Client: An arginine sits on a strand of my target, in a site it shares with glutamates and a leucine-bearing helix. The target is an acyltransferase from a Gammaproteobacteria bacterium, and my design is a 66-residue minibinder.

Target sequence: MNMGSCCDSLTNAVNTEIRLDRVDDFRACCLNLAEQAQRTLEIFSHDLDATLYDRQPFLAAVKDFCLRSHINQVRILLQNNSQVQKKGHRLVELIRRLPSSMEIRRPNPDYIAHQENFLIADQRAYIRWRLSNRYQGEAVCDNRLKAQGLSNLFNEIWQCSQPDSDLRRLNL

Starting binder: SIEEFIREIGKESPEAIKAVFNALQALIKEIARRAKEEGKDTPEVKKLRVDLAYLQYRVGMTYEPN

A model of the two together, with the target as the first chain:
């Protein structure tokens, strides 16, 4: 099984890029990244794909990550919040409960990067795919040069983004 | 434009690779010039910084050794 091997405990996975082409591979990798994260999780997403991110194992891993240390941070750039607003999303519910550890923002829609989707752990590991290639992508367990490049892109967009006031409202 | 230079990345010829790295350097210099003359927080400088970060990411994905 090569699913989640990028986030496996095997040390020989350094710099290894793994191609993913099944939704179950995406789910396993996202879960592994959240479980192994030590400091940061960064999500750049079109619609916060509920198939990947609104799943109990993933939600539990993100919650445990946030509660492990007060310096652990989850940052989410969400391009389109309409499905989340219409249907709800348990990761957004978690954000509202953990506002010191988690933040969600709306990026400027005109950025060339809008076709990208990715989840980055610790500026070291990531999964990425393009919007047009549903559940076809790449994952890397340990490549700081590539992961830091992707995280720098995230941070530059983050600096120009606005808090998503529609989703940050307190639970009522 | 950055989209044009990203297309050159896929060609992997010495000329295309050189053009891509030259575009990186030119963009870095332009950002520095605008930040000094106009301020680092203008919408134009912020846009250029995102363009640079995207180009650097695409270059890293194409040319980084495995």
């Amino acid at each position: 099984m090569n699913m989640g091997s990028c986030c496996d405990s095997l040390t020989n996975a350094v710099n290894t890029e793994i191609r993913l082409d099944r939704v179950d591979d995406f789910r396993a990798c996202c879960l592994n990244l959240a479980e192994q994260a030590q400091r940061t999780l960064e999500i750049f997403s079109h619609d916060l794909d509920a198939t990947l991110y609104d799943r109990q194992p993933f939600l539990a891993a993100v919650k445990d990550f946030c509660l492990r240390s007060h310096i652990n941070q989850v940052r989410i750039l969400l391009q389109n919040n309409s499905q989340v607003q219409k249907k709800g999303h348990r990761l957004v519910e978690l954000i509202r409960r953990l506002p010191s550890s988690m933040e969600i923002r709306r990026p400027n829609p005109d950025y060339i990067a809008h076709q990208e989707n990715f989840l980055i752990a610790d500026q070291r590991a990531y999964i990425r795919w393009r919007l047009s290639n549903r559940y076809q992508g790449e994952a890397v367990c340990d490549n700081r040069l590539k992961a830091q490049g992707l995280s720098n892109l995230f941070n530059e967009i983050w600096q120009c983004s606005q808090p998503d006031s529609d989703l940050r409202r307190l639970n009522l | 434009s950055i989209e044009e230079f990203i297309r050159e990345i896929g060609k992997e010829s010495p000329e295309a690779i050189k053009a891509v790295f030259n575009a990186l350097q030119a963009l870095i210099k332009e950002i520095a010039r605008r930040a000094k003359e106009e301020g680092k927080d203008t919408p134009e400088v912020k846009k250029l910084r995102v363009d640079l970060a995207y180009l650097q990411y695409r270059v890293g994905m194409t040319y980084e050794p495995n």

Consultant: Everything I say about binding, structures and outcomes alike, comes from computation rather than measurement. The starting binder, our first reference, meets the target mainly through helix 3.

Client: What do Lys46→Tyr and Val50→Leu do on that helix?

Consultant: Together they are predicted to weaken binding. Lys46 rests against the target's Cys160, while tyrosine also reaches Tyr111 and Gln159 and hydrogen-bonds to the target backbone. Leu50 keeps valine's partners and adds target Ile112. The added contacts don't explain the decline, and neither mutation can be blamed alone.

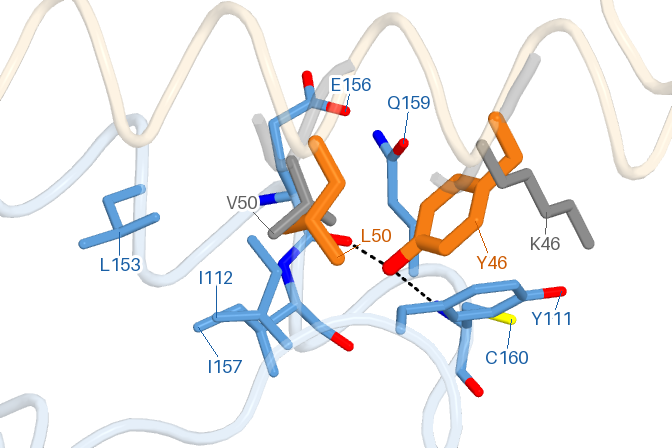
Val50→Leu and Lys46→Tyr near target Tyr111, Glu156 and Cys160, with old side chains gray, new ones orange and target residues blue. Each close-up shows one of several predicted models, with close polar atoms joined by dashes; a bond that most other predictions lack is treated as absent in the text.

Client: And Tyr57→Pro, further along helix 3?

Consultant: Computed binding goes down sharply. Tyr57 hydrogen-bonds to the target's Glu116 and Arg128, the arginine you mention, and lies against Leu150 and Leu153. With proline, the binder cannot be placed reliably. Proline lacks both the aromatic ring and the hydroxyl, and probably distorts the helix too.

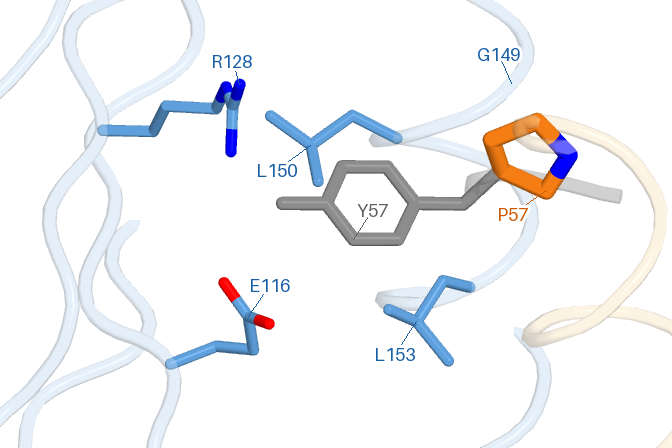
Tyr57→Pro laid onto the reference pose, with target Glu116, Arg128 and Leu153.

Client: What about Tyr54→Trp with Tyr57→His?

Consultant: Predicted binding is about the same, so the reference stays. On helix 3, Tyr54 contacts target Ile112, Ala113 and Leu153 and hydrogen-bonds to Glu116; tryptophan meets His114, Leu153 and Ile157. His57 keeps the bond to target Glu116 and the packing against Arg128 and both leucines, suggesting that another polar aromatic ring can do much of tyrosine's work.

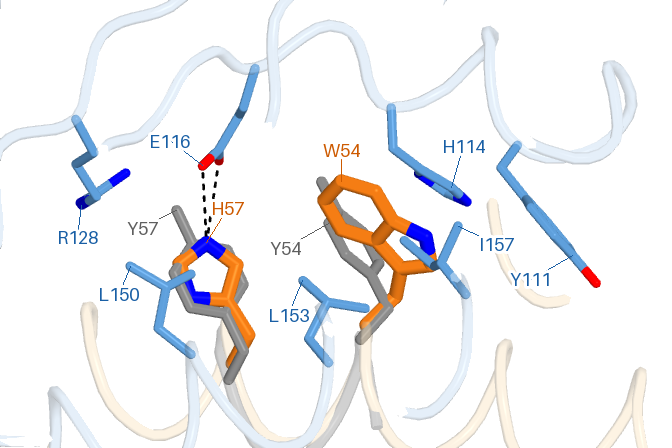
Tyr54→Trp and Tyr57→His among target His114, Glu116, Arg128 and Leu153.

Client: How does Tyr57→Glu fare?

Consultant: It is strongly disfavored by the calculation, and no dependable bound arrangement emerges. Glutamate could in principle pair with target Arg128, but it would also bring negative charge near Glu116 and leave the leucines without a ring to cover them.

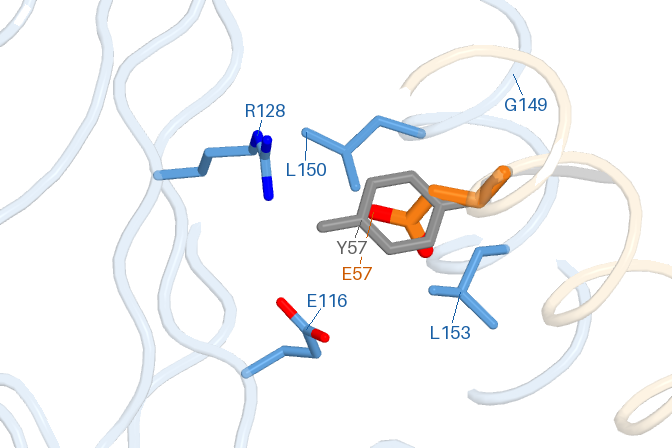
Tyr57→Glu laid onto the reference pose, with target Glu116, Arg128 and Leu150.

Client: And Val50→Ala?

Consultant: That is computed to be unfavorable. Valine fits among the target's Tyr111, Glu156 and Ile157, and alanine no longer reaches Ile157. Binder Asp51 and Leu55 pick up target Ile112, but Tyr57 loses its hold on Glu116. Valine's branched side chain seems to fill this spot better than a methyl group.

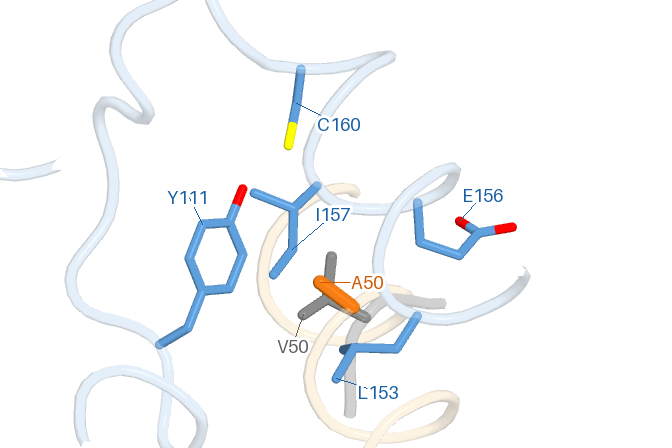
Val50→Ala beside target Tyr111, Glu156 and Ile157.

Client: Suppose helix 3 takes Lys46→Val and Met61→Pro.

Consultant: The pair is predicted to weaken binding greatly. Val46 keeps target Cys160 and adds Tyr111. Met61 stretches across the target's Tyr126, Arg128 and Lys146, whereas proline meets only Leu145, and the binder shifts position. Losing a long side chain and a helical backbone hydrogen bond is a plausible cause, though this variant doesn't isolate it.

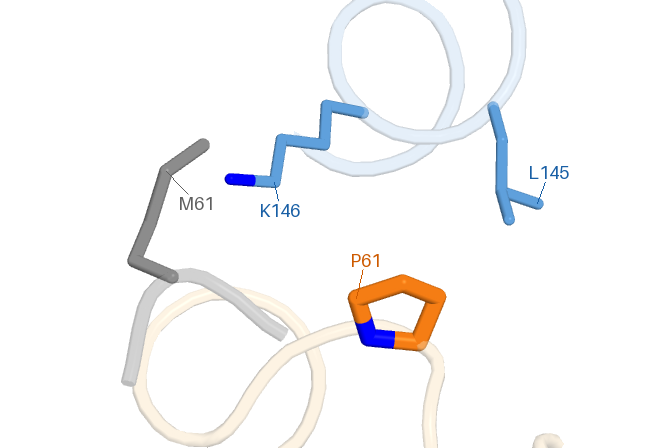
Met61→Pro near target Leu145 and Lys146, with the old binder laid onto the new pose.

Client: What happens with Tyr54→Leu and Gly60→Asp?

Consultant: Computed binding goes down. Of tyrosine's target partners, Leu54 retains only Leu153, and it cannot hydrogen-bond to Glu116. Late in helix 3, Gly60 just grazes target Lys146, and aspartate grazes Lys146 and Gly149 without forming a salt bridge. The cost could be lost packing, an unpaired charge, or both.

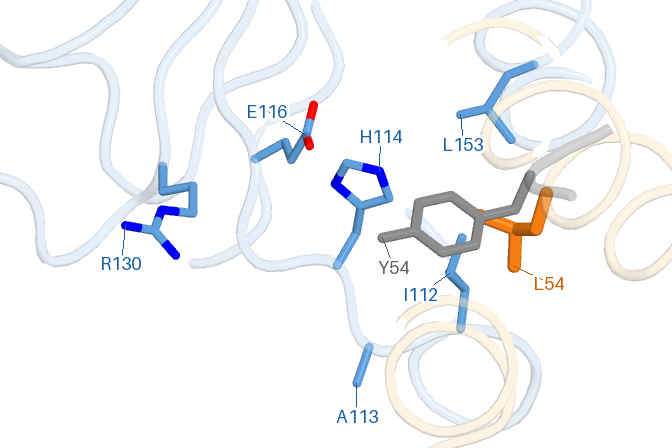
Tyr54→Leu with target Ile112, Glu116 and Leu153.

Client: And Val50→Glu with Glu64→Arg?

Consultant: This variant is computed to be highly unfavorable. In the reference, Val50 has largely hydrophobic surroundings, and Glu64, in the loop after helix 3, leans on target Leu145. The variant's placement is too uncertain to read contacts from. Glu50 might be repelled by target Glu156, but the charge reversal in the loop could also matter.

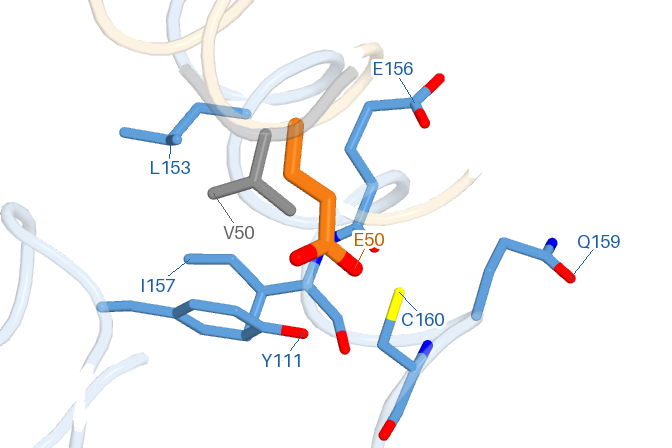
Val50→Glu laid onto the reference pose, with target Tyr111, Glu156 and Ile157.

Client: What of Lys18→Glu in helix 2 and Thr62→Gln in helix 3?

Consultant: They are predicted to strengthen binding, and both carry forward in the new reference. Neither position holds a consistent target contact before or after, and binder Glu3 loses its contact with target Ile112, so the interface offers no explanation.

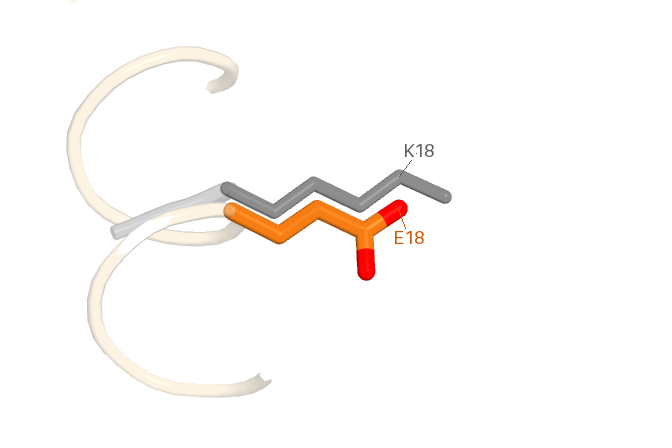
Lys18→Glu, with no target residue close enough to draw.

Client: From there, how about Ile2→Glu and Gly60→Ala?

Consultant: The calculation disfavors them. In helix 1, Ile2 makes a hydrophobic contact with target Ile112, while glutamate only skims Ala113. Ala60, like glycine, hardly reaches target Lys146. Binder Tyr54 also trades target Ile112, Ala113 and its Glu116 hydrogen bond for His114. That edge of the interface may loosen, though the two mutations can't be separated.

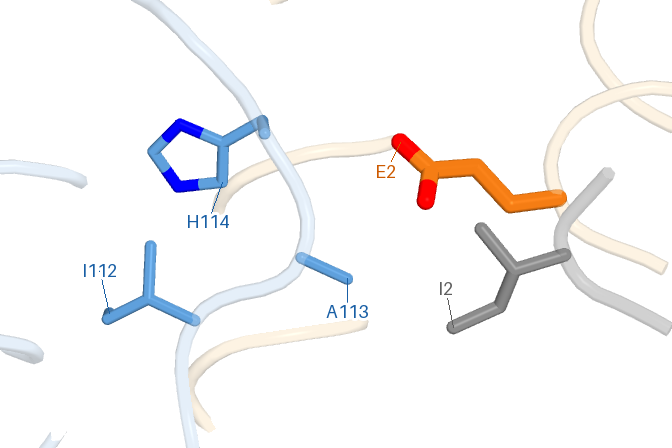
Ile2→Glu near target Ile112, Ala113 and His114.

Client: And Gln25→Ser, in helix 2?

Consultant: Computed binding goes up, making this the reference. Gln25 has no lasting target contact, and serine merely brushes the target's Asn152. However, binder Phe21 now settles against target Leu145, Gln148 and Gly149. Binder Arg58 is also no longer near the like charge of target Arg130, although Tyr54 loses a hydrogen bond to that arginine and Ile2 loosens from target Ile112. The smaller side chain may let helix 2 lie closer to the target.

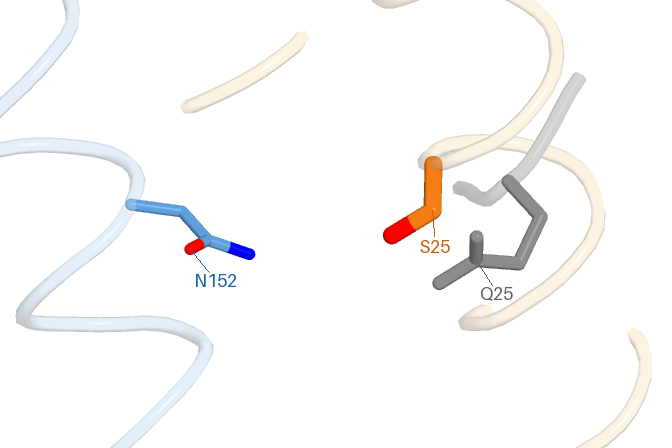
Gln25→Ser beside target Asn152, with the old binder laid onto the new pose.

Client: What do Ala53→Lys and Met61→Arg do in helix 3?

Consultant: They are predicted to weaken binding substantially. Lys53 keeps alanine's contacts with target Leu153 and Glu156, adding Asn152 and a salt bridge to Glu156. Arg61 forms a salt bridge to target Glu138, but gives up methionine's packing against Tyr126 and Lys146 and puts positive charge beside Arg128. Repulsion and lost packing may outweigh the new salt bridges, or lysine may be too bulky.

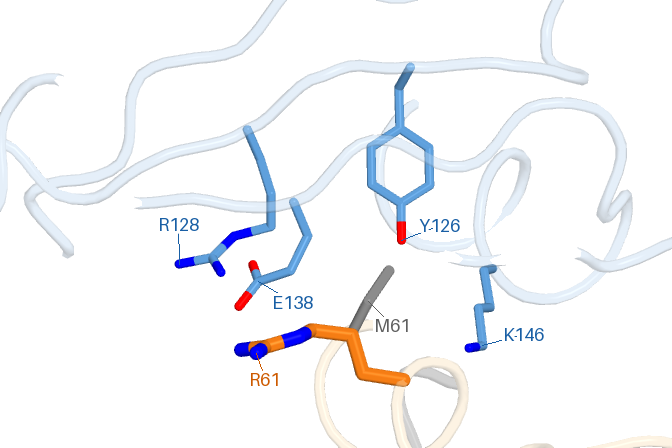
Met61→Arg among target Tyr126, Arg128, Glu138 and Lys146.

Client: How about Phe21→Leu with Tyr63→Asp?

Consultant: Computed binding drops steeply. Leu21 loses the patch that phenylalanine covers on the target helix. In the binder's loop, Tyr63 lies against target Leu145 and its backbone hydrogen-bonds to Lys146; aspartate keeps neither contact. Both rings touch Leu145, so covering that hydrophobic side chain probably matters, though their separate shares are unknown.

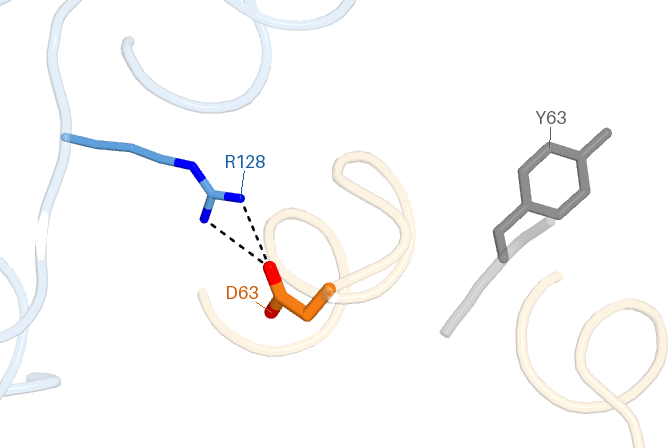
Tyr63→Asp and target Arg128, with the old binder laid onto the new pose.

Client: And Gln56→Leu with Tyr63→Ile?

Consultant: That combination is strongly disfavored by the calculation. Gln56, on helix 3, hydrogen-bonds to target Asn152, which leucine's side chain cannot do. Ile63 loses tyrosine's contacts, and binder Phe21 comes off its patch as well. Hydrophobic character alone appears insufficient for this pair of positions.

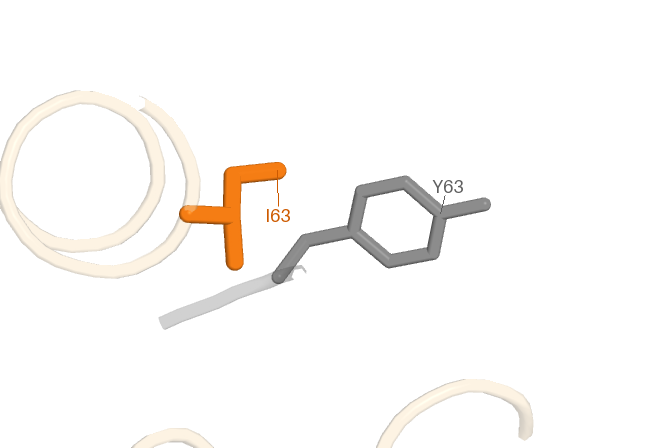
Tyr63→Ile, with the old binder laid onto the new pose and no target residue close enough to draw.

Client: What does Tyr54→Ser do alone?

Consultant: Computed binding is essentially unchanged, and the reference keeps tyrosine. Serine gives up packing against target Ile112, Ala113 and Glu116 and only brushes His114 and Leu153. The ring thus looks dispensable despite its contacts. That casts suspicion on Asp60 in the earlier Tyr54→Leu variant, although the background differs.

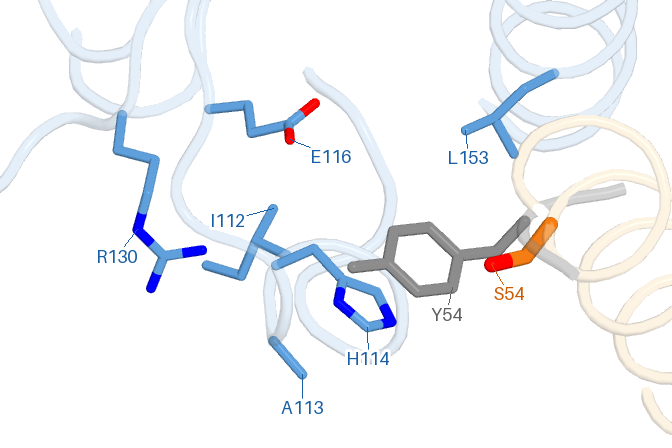
Tyr54→Ser with target Ile112, His114, Glu116 and Leu153.

Client: And Ile2→Arg?

Consultant: It is computed to be very unfavorable. Ile2 now only grazes target Ile112, and arginine finds no stable partner, so local contacts explain little. Elsewhere, binder Phe21 loses its patch and Arg58 again approaches target Arg130, which suggests an indirect effect on how the binder sits.

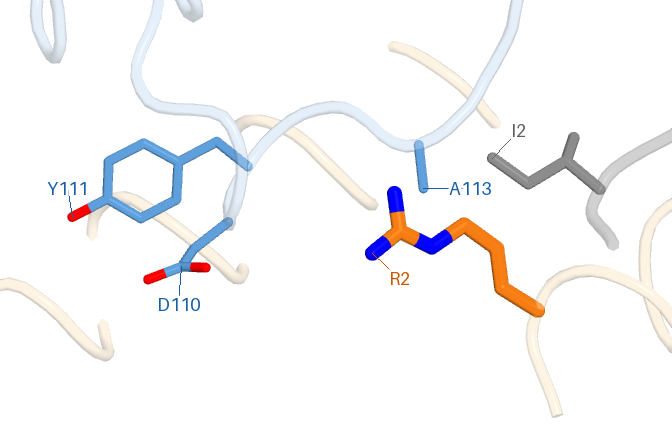
Ile2→Arg near target Asp110, Tyr111 and Ala113, with the old binder laid onto the new pose.

Client: What about Gly60→Ala with Tyr63→Trp?

Consultant: The calculation favors this variant, and it becomes the reference. Ala60 rests against target Leu145, which glycine scarcely touches. Trp63 keeps tyrosine's Leu145 contact and backbone bond to Lys146, and its larger ring extends to target Asn15 and Asn143. Fuller packing around Leu145 is a likely reason, but neither mutation appears alone, so neither takes the credit.

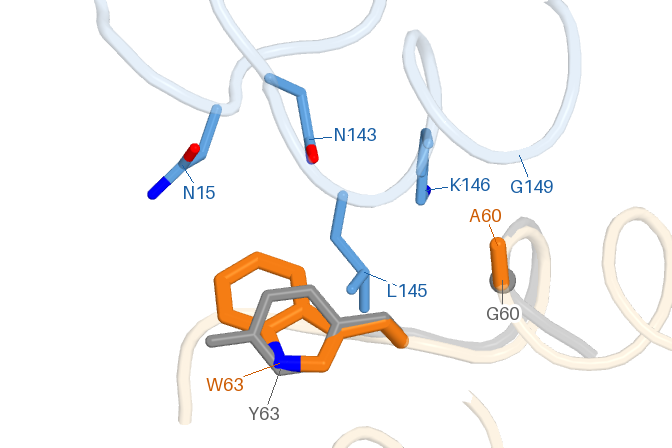
Tyr63→Trp and Gly60→Ala with target Asn15, Asn143, Leu145 and Lys146.

Client: Which design is best overall?

Consultant: This one, carrying Lys18→Glu, Gln25→Ser, Gly60→Ala, Thr62→Gln and Tyr63→Trp. Its predicted binding is far better than the starting binder's, and its interface is modelled with confidence.

Final binder: SIEEFIREIGKESPEAIEAVFNALSALIKEIARRAKEEGKDTPEVKKLRVDLAYLQYRVAMQWEPN

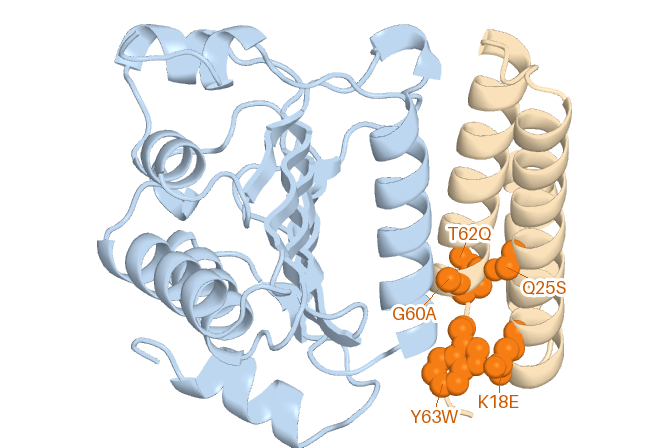
The final complex, with the target pale blue, the binder pale orange and side chains that differ from the start as orange spheres.

Client: So what does this target want from a binder?

Consultant: The predictions favor a helix with a polar aromatic ring at position 57, bonding to target Glu116 and covering Leu150 and Leu153. Around it, they favor valine at 50 against target Tyr111 and Ile157, and a long, uncharged methionine at 61 beside Arg128. The best design also keeps a small Ala53, Arg49 paired with target Glu156, and Gln56 bonded to target Asn152. Position 54 is more forgiving.

They also favor surrounding target Leu145 with the binder's aromatic Phe21 and Trp63 and small Ala60, along with serine at 25. Positions with little or no contact count too: isoleucine at 2 and the Glu18 and Gln62 pair are preferred.

Disfavored variants carry proline in helix 3, charge at binder positions 2, 50, 57 or 61, or nonaromatic residues at 21 and 63, though several of those lessons rest on paired mutations. Extra contacts or salt bridges alone do not ensure better computed binding.